# A minibinder for a Pseudorhodoferax receiver domain

A lone lysine sits on a loop of the target site, in the company of acidic residues and hydrophobic helical surface. The target is a response regulator receiver domain-containing protein from Pseudorhodoferax, and the binder has 70 residues. All structures and binding outcomes here come from computation, not measurement.

Target: MHSHSAFAYKGGPSRSLASSEASLPNDSGLSPMPQRVFLVEDNPLIRQTMTEMLEDVAGACVVAWADSEQPAIAQMRREPWDVALVDLFLREGSGLGVARAFMQRAAHQRLYVVTNYATPDIRERCMRQRVDGVFDKSTELDRLLAALEHGDSA

Starting binder: SRRRKRKRLRELLVRFFEALMQQGAARIAEIRRNNGGGPIDPEEEEMAAIYVYLYFRTKAAAEEALRELQ

The predicted pose of the binder on its target:
């Protein structure tokens, strides 16, 4: 019996505290808007810690996630995102399938493969899907976080 | 601050690398379970070898990264 696929949407209207100008920073030294990240990662512990690193260290915002190819493709078509971070090894399907589905994307959208086994062969397969980069989770995490820190190209 | 970000990153990296190692171990166990009573699929055997390699590579990377953040 296969595990069911899952996704979550982190969006919609929220009740914020009544704001005042004193409660908001001047935005000096910070990007005006956080990068909206779509995270495709099937491991809940890895997903949680990646989300915390992306938000607390890189200043991005994880707006949605999926754990498998078809739910990821469906949700990525529906959600506004600036950066997609896609693991190759998913519960069902493959991150290469996700990358292929988004070979054509908006000019502001970046798609990075983030995987624990980024060999030259794997990198070549990913680049044929026109991804914007490939990062190894265990050896290139600092480069990934730096690429997202300001919302600029790496 | 930069010091606060570095401390936060270190805390998160401990959890992150632990999760990567647990994922690797779970994948190896899953492959063993799926092939325990039947023929071994060559692609699954190759994947199992990859996950064993990644487990030890992840451990070495974690030790290096955490040492550099101290």

Changes always refer to the binder. Each variant is built on the running best and compared with it.

## Helix 1 and the surface around target Met53

p.Leu12Tyr/p.Leu20Glu/p.Tyr53Val appears detrimental to predicted binding. On helix 1, Tyr12 keeps the leucine's contacts and adds a hydrogen bond to target Asp56, while Glu20 trades some packing for polar bonds to target Asn116 and Lys137. Val53, on helix 2, only grazes the target. Binder Arg8 loses its salt bridge to target Glu52, which may offset the gains.

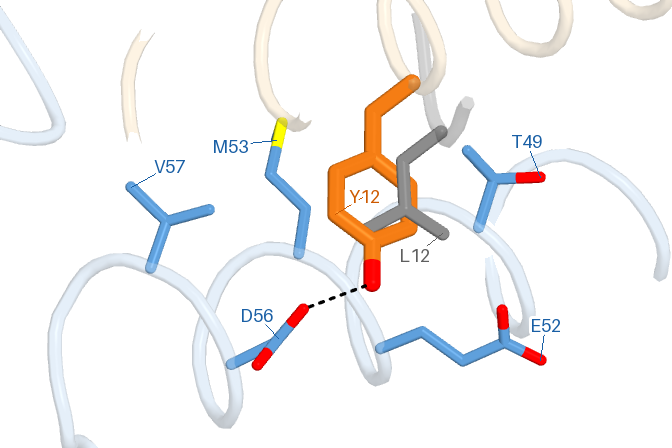
p.Leu12Tyr near target Glu52, Met53 and Asp56, with the old side chain gray, the new one orange and target residues blue. Dashes in these pictures mark polar contacts in a single prediction; the text follows the consensus of the predictions, so the two can differ.

For p.Lys5Arg/p.Leu9Phe/p.Leu20Glu/p.Glu64Arg, the predicted effect on binding is favorable. Leu9 reaches only target Met53 and Val57; the larger Phe9 also covers Leu141, Asp142 and Leu145, plausibly burying more hydrophobic surface. Glu20 again pairs with target Lys137 and hydrogen-bonds to Asn116, despite the nearby like charge of Glu41. Arg5 rests against target Val57 in place of a backbone hydrogen bond, and Arg64 makes little contact. The credit cannot be divided, and all four changes carry forward.

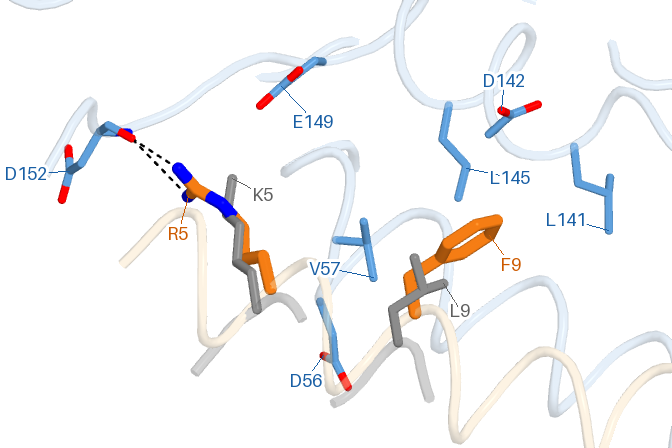
p.Leu9Phe and p.Lys5Arg with target Val57, Leu141, Asp142 and Leu145.

The p.Phe9Tyr/p.Phe16Ile/p.Gln23Leu/p.Arg57Met variant is predicted to bind less avidly than the running best. Tyr9 preserves the ring's packing and adds a hydrogen bond to the backbone of target Asp142. However, Ile16 falls short of target Ile46, Lys137 and Leu141, Leu23 cannot hydrogen-bond to Asp42, and Met57 gives up the salt bridge to Asp136. Those losses probably outweigh the new bond.

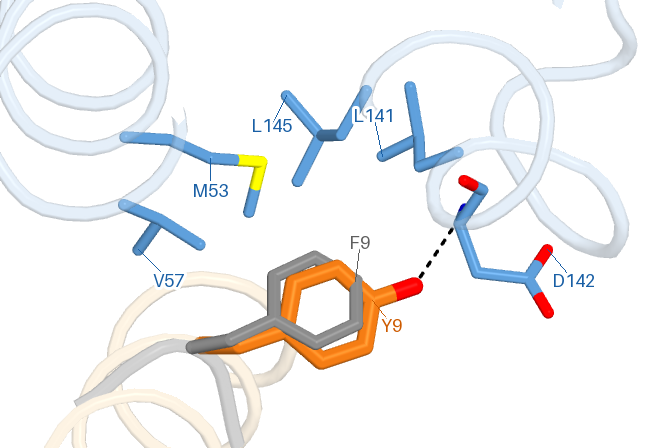
p.Phe9Tyr with target Met53, Val57, Leu141, Asp142 and Leu145.

p.Arg2Asp/p.Leu12Tyr/p.Thr58Ser appears strongly detrimental to modelled binding. Tyr12 again bonds to target Asp56, and binder Arg8 again parts from target Glu52. Positions 2 and 58 lose only glancing contacts, so the contacts do not explain the size of the drop.

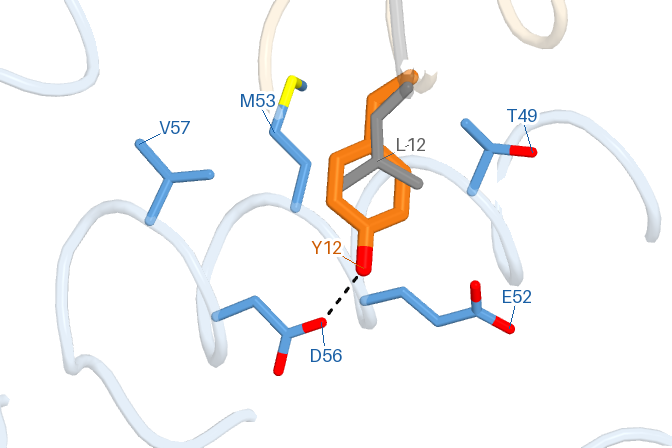
p.Leu12Tyr with target Thr49, Glu52, Met53, Asp56 and Val57.

## Around target Ile46 and Lys137

The computed effect of p.Arg15Gln/p.Glu20Gln/p.Ala61Leu on binding is unfavorable. The glutamines remove two salt bridges, from position 15 to target Glu52 and from position 20 to target Lys137. Gln20 still hydrogen-bonds to target Asn116, and Leu61 gains packing against Ser138 and Thr139, but these apparently cannot replace the charge pairs.

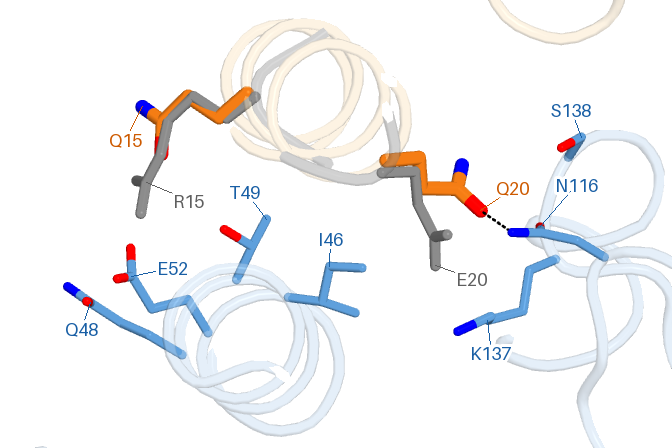
p.Glu20Gln and p.Arg15Gln with target Thr49, Glu52, Asn116 and Lys137.

The p.Leu12His/p.Ala19Val/p.Gln23Ser/p.Arg57Gln variant is expected to bind far less avidly than the running best. No reliable bound structure emerges, so new contacts are unknown. The changes disturb packing on target Met53 and Ile46 and polar bonds to Asp42 and Asp136, and any of these could matter.

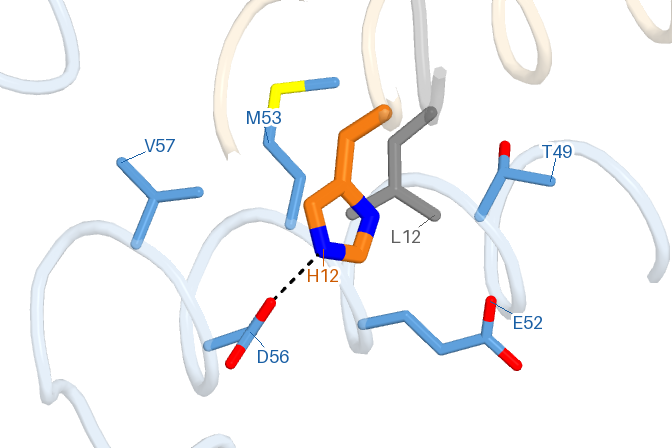
p.Leu12His with target Thr49, Glu52 and Met53.

p.Ala19Leu/p.Asn35Ala/p.Leu54Ala appears beneficial to predicted binding. Leu19 meets the same target residues as alanine, Leu45 and Ile46, presumably covering them more fully. Ala54 keeps target Asn116 but releases Tyr117, while binder Ile50 gains target Phe89, suggesting that helix 2 settles differently. Position 35 has no lasting contact before or after. All three changes carry forward.

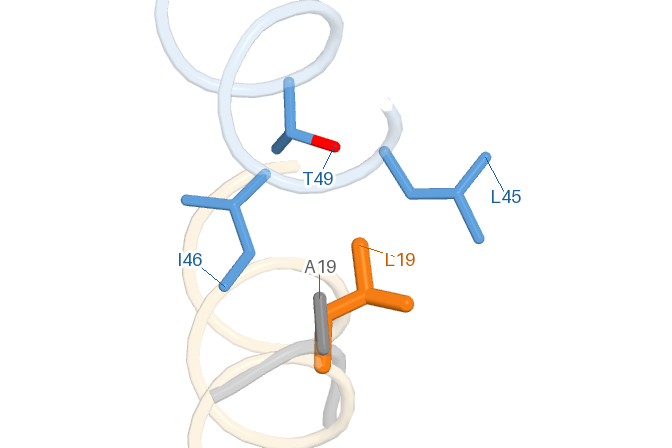
p.Ala19Leu with target Leu45, Ile46 and Thr49.

## The middle of helix 1 and the polar rim

For p.Leu12Tyr/p.Phe16Leu/p.Gln23Asp, the predicted effect on binding is essentially null. Leu16 loses the phenylalanine's contacts with target Met53, Lys137 and Leu141, while Tyr12 extends to Asp56 and Val57, perhaps compensating. Asp23 gains a salt bridge to target Arg91 but sits near the like-charged Asp42. The running best stands.

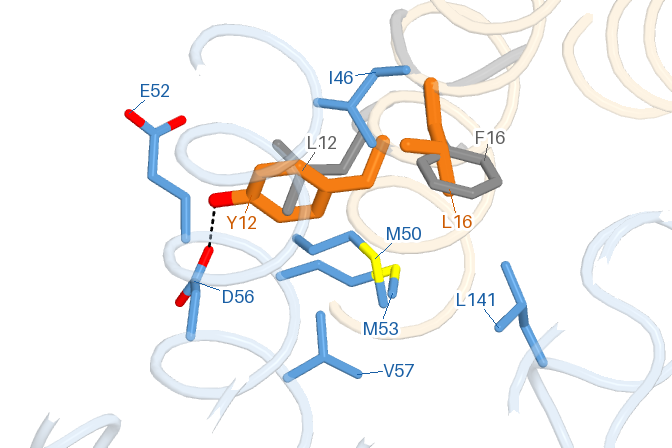
p.Phe16Leu and p.Leu12Tyr with target Ile46, Met50, Met53 and Asp56.

The p.Gln23Asp/p.Arg57Asn/p.Ala61Gly variant is predicted to bind less avidly than the running best. Asp23 keeps the hydrogen bond to target Asn43, this time without pairing with Arg91. Asn57 replaces the salt bridge to target Asp136 with hydrogen bonds. Gly61 loses most of its contact with target Ser138 and may also loosen helix 2, since glycine is a poor helix former.

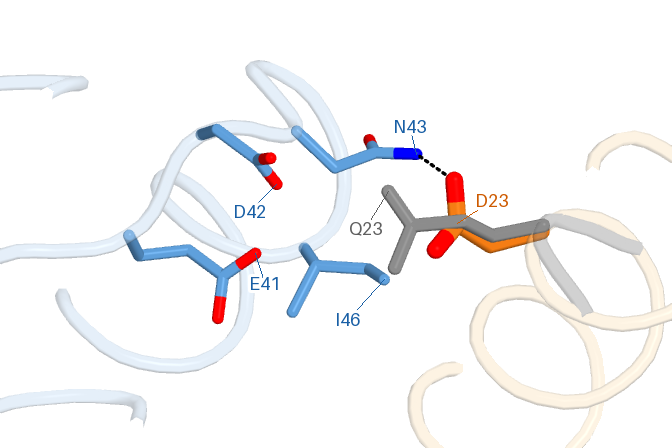
p.Gln23Asp with target Asp42, Asn43 and Ile46.

p.Arg8Asp/p.Phe17Thr/p.Glu20Val appears severely detrimental to modelled binding. The complex cannot be placed with confidence. Asp8 puts a negative charge where arginine paired with target Glu52 and Asp56, Thr17 removes the ring lying on Ser138, and Val20 cannot pair with Lys137. Charge mismatch is a plausible cause.

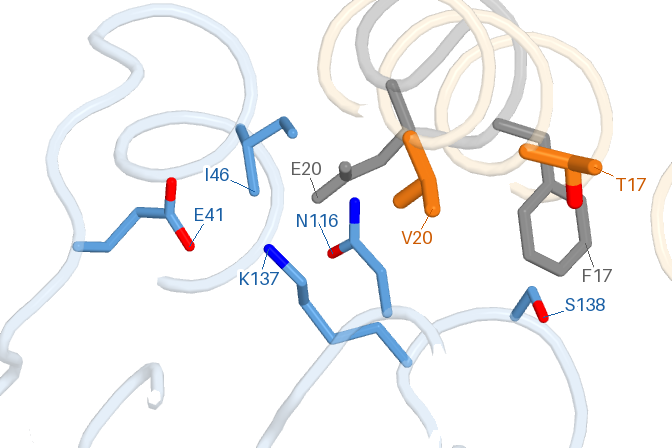
p.Glu20Val and p.Phe17Thr with target Asn116, Lys137 and Ser138.

The computed effect of p.Leu12Tyr/p.Phe16Leu/p.Arg57Asn on binding is close to null. Tyr12 again bonds to target Asp56 as Leu16 covers less surface. Asn57 loses target Asp136, so that salt bridge seems dispensable in this setting, possibly because binder Arg5 gains one with target Glu149. As in every Tyr12 variant, binder Arg8 loses target Glu52. Nothing carries forward.

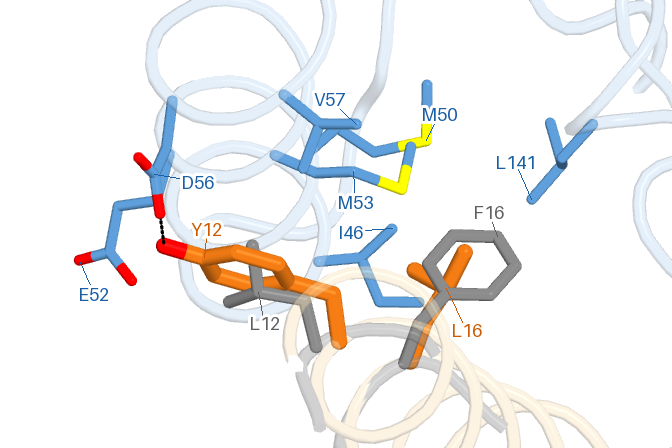
p.Phe16Leu and p.Leu12Tyr with target Ile46, Met50, Asp56 and Val57.

The p.Arg8Thr/p.Gln23His/p.Glu30Asp/p.Ile50Val variant is expected to bind far less avidly than the running best. Its bound position is too uncertain to read. Thr8 cannot form the salt bridges to target Glu52 and Asp56, a likely cost. The other changes alter a hydrogen-bond partner of target Asn43, a faint contact with Arg91, and packing on Phe89 and Tyr117.

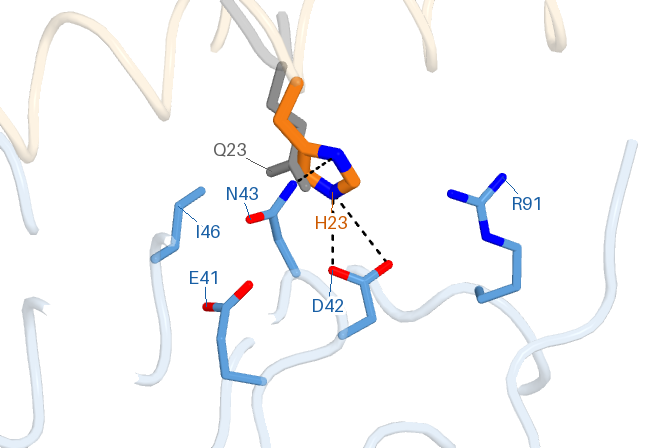
p.Gln23His with target Asp42, Asn43, Ile46 and Arg91.

## The patch at target Leu141 and the neighboring loops

p.Phe9Arg/p.Met47Phe/p.Arg64Phe appears strongly detrimental to predicted binding. Arg9 forms a salt bridge with target Asp142 but abandons Leu141 and Leu145, suggesting that a charge pair is a poor substitute for hydrophobic cover here. On helix 2, Phe47 meets target Phe89 as methionine did, and Phe64 loses only marginal contacts.

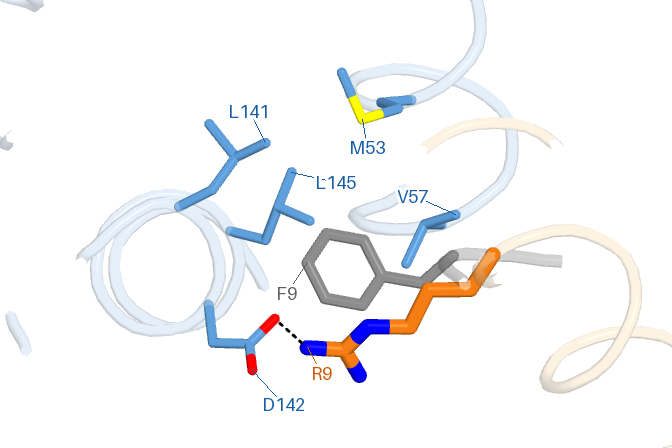
p.Phe9Arg with target Val57, Leu141, Asp142 and Leu145.

For p.Arg5Lys/p.Phe17Met/p.Leu19Phe/p.Glu20Asp, the predicted effect on binding is highly unfavorable. No dependable complex is obtained. Asp20 keeps its charge but may be too short to reach both target Asn116 and Lys137, and Phe19 may crowd Leu45 and Ile46. The changes facing target Val57 and Ser138 could also contribute.

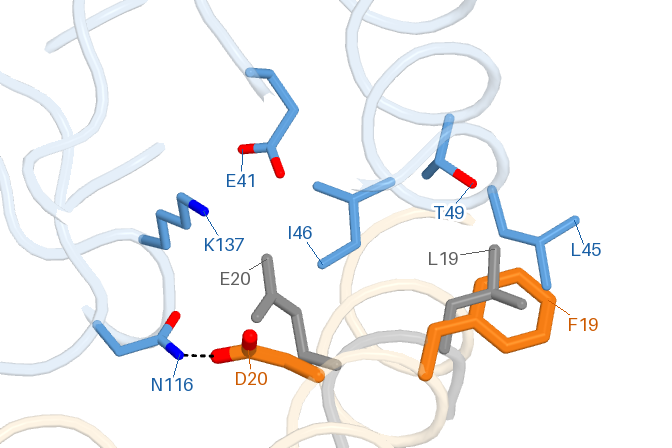
p.Glu20Asp and p.Leu19Phe with target Leu45, Ile46, Asn116 and Lys137.

The p.Phe9Val/p.Glu20His/p.Arg27Asp/p.Thr58Ile variant is predicted to bind far less avidly than the running best. Of the ring's former partners, Val9 keeps only target Val57. His20 hydrogen-bonds to target Lys137 but loses the salt bridge and the bond to Asn116, and Asp27 forfeits a salt bridge to Asp42. Position 58 remains peripheral. Several anchors seem to weaken together.

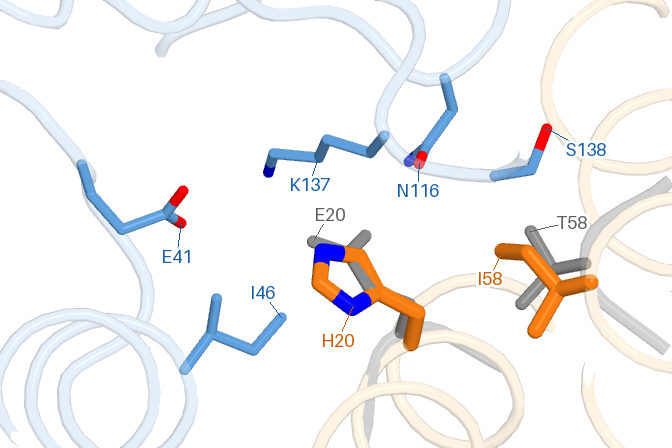
p.Glu20His and p.Thr58Ile with target Asn116, Lys137 and Ser138.

p.Leu13Phe/p.Arg15Gln/p.Phe17Gln/p.Glu20Ser appears severely detrimental to modelled binding. Phe13 trades target Met53 for Ser138, and Gln17 exchanges packing on Ser138 for a hydrogen bond to the Lys137 backbone. Gln15 loses target Glu52, while the short Ser20 merely brushes Ile46. The two missing salt bridges probably contribute.

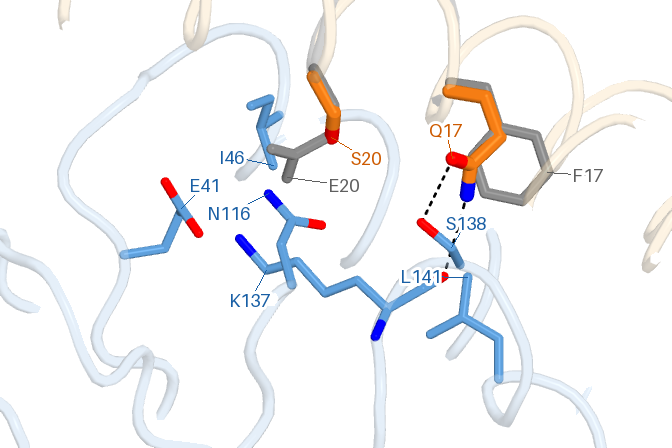
p.Glu20Ser and p.Phe17Gln with target Ile46, Lys137 and Ser138.

## The whole interface

The best design overall combines p.Lys5Arg/p.Leu9Phe/p.Leu20Glu/p.Glu64Arg with p.Ala19Leu/p.Asn35Ala/p.Leu54Ala. Its interface is confidently modelled, and its predicted binding is far better than that of the start.

Final binder: SRRRRRKRFRELLVRFFELEMQQGAARIAEIRRNAGGGPIDPEEEEMAAIYVYAYFRTKAAAERALRELQ

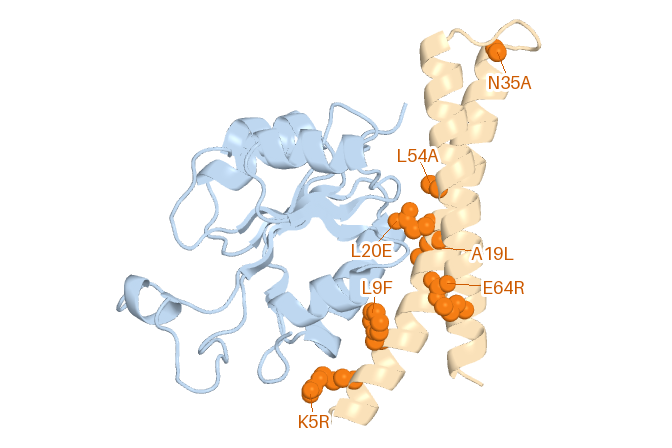
The final complex, with the target pale blue, the binder pale orange and side chains that differ from the start as orange spheres.

Because the changes come in groups, preferences at single positions are inferences. The predictions favor a hydrophobic stripe on binder helix 1: a ring at position 9 spanning target Val57, Leu141 and Leu145, leucines at 12 and 13 on Met53, and leucine at 19 on Leu45 and Ile46. Phenylalanine at 16 fills the center, though leucine there is tolerated alongside Tyr12.

Around that stripe, they favor matched charges: glutamate at 20 for target Lys137 and Asn116, and arginines at 8, 15 and 27 for target Glu52, Asp56 and Asp42. Binder helix 2 supports these through Ile50 on target Phe89 and Tyr117, Ala61 on Ser138, and a sometimes replaceable Arg57 on Asp136.

The predictions argue against a small or charged residue at 9, removing the positive charge at 8 or 15, and shortening or neutralizing Glu20, since every variant doing so fares worse.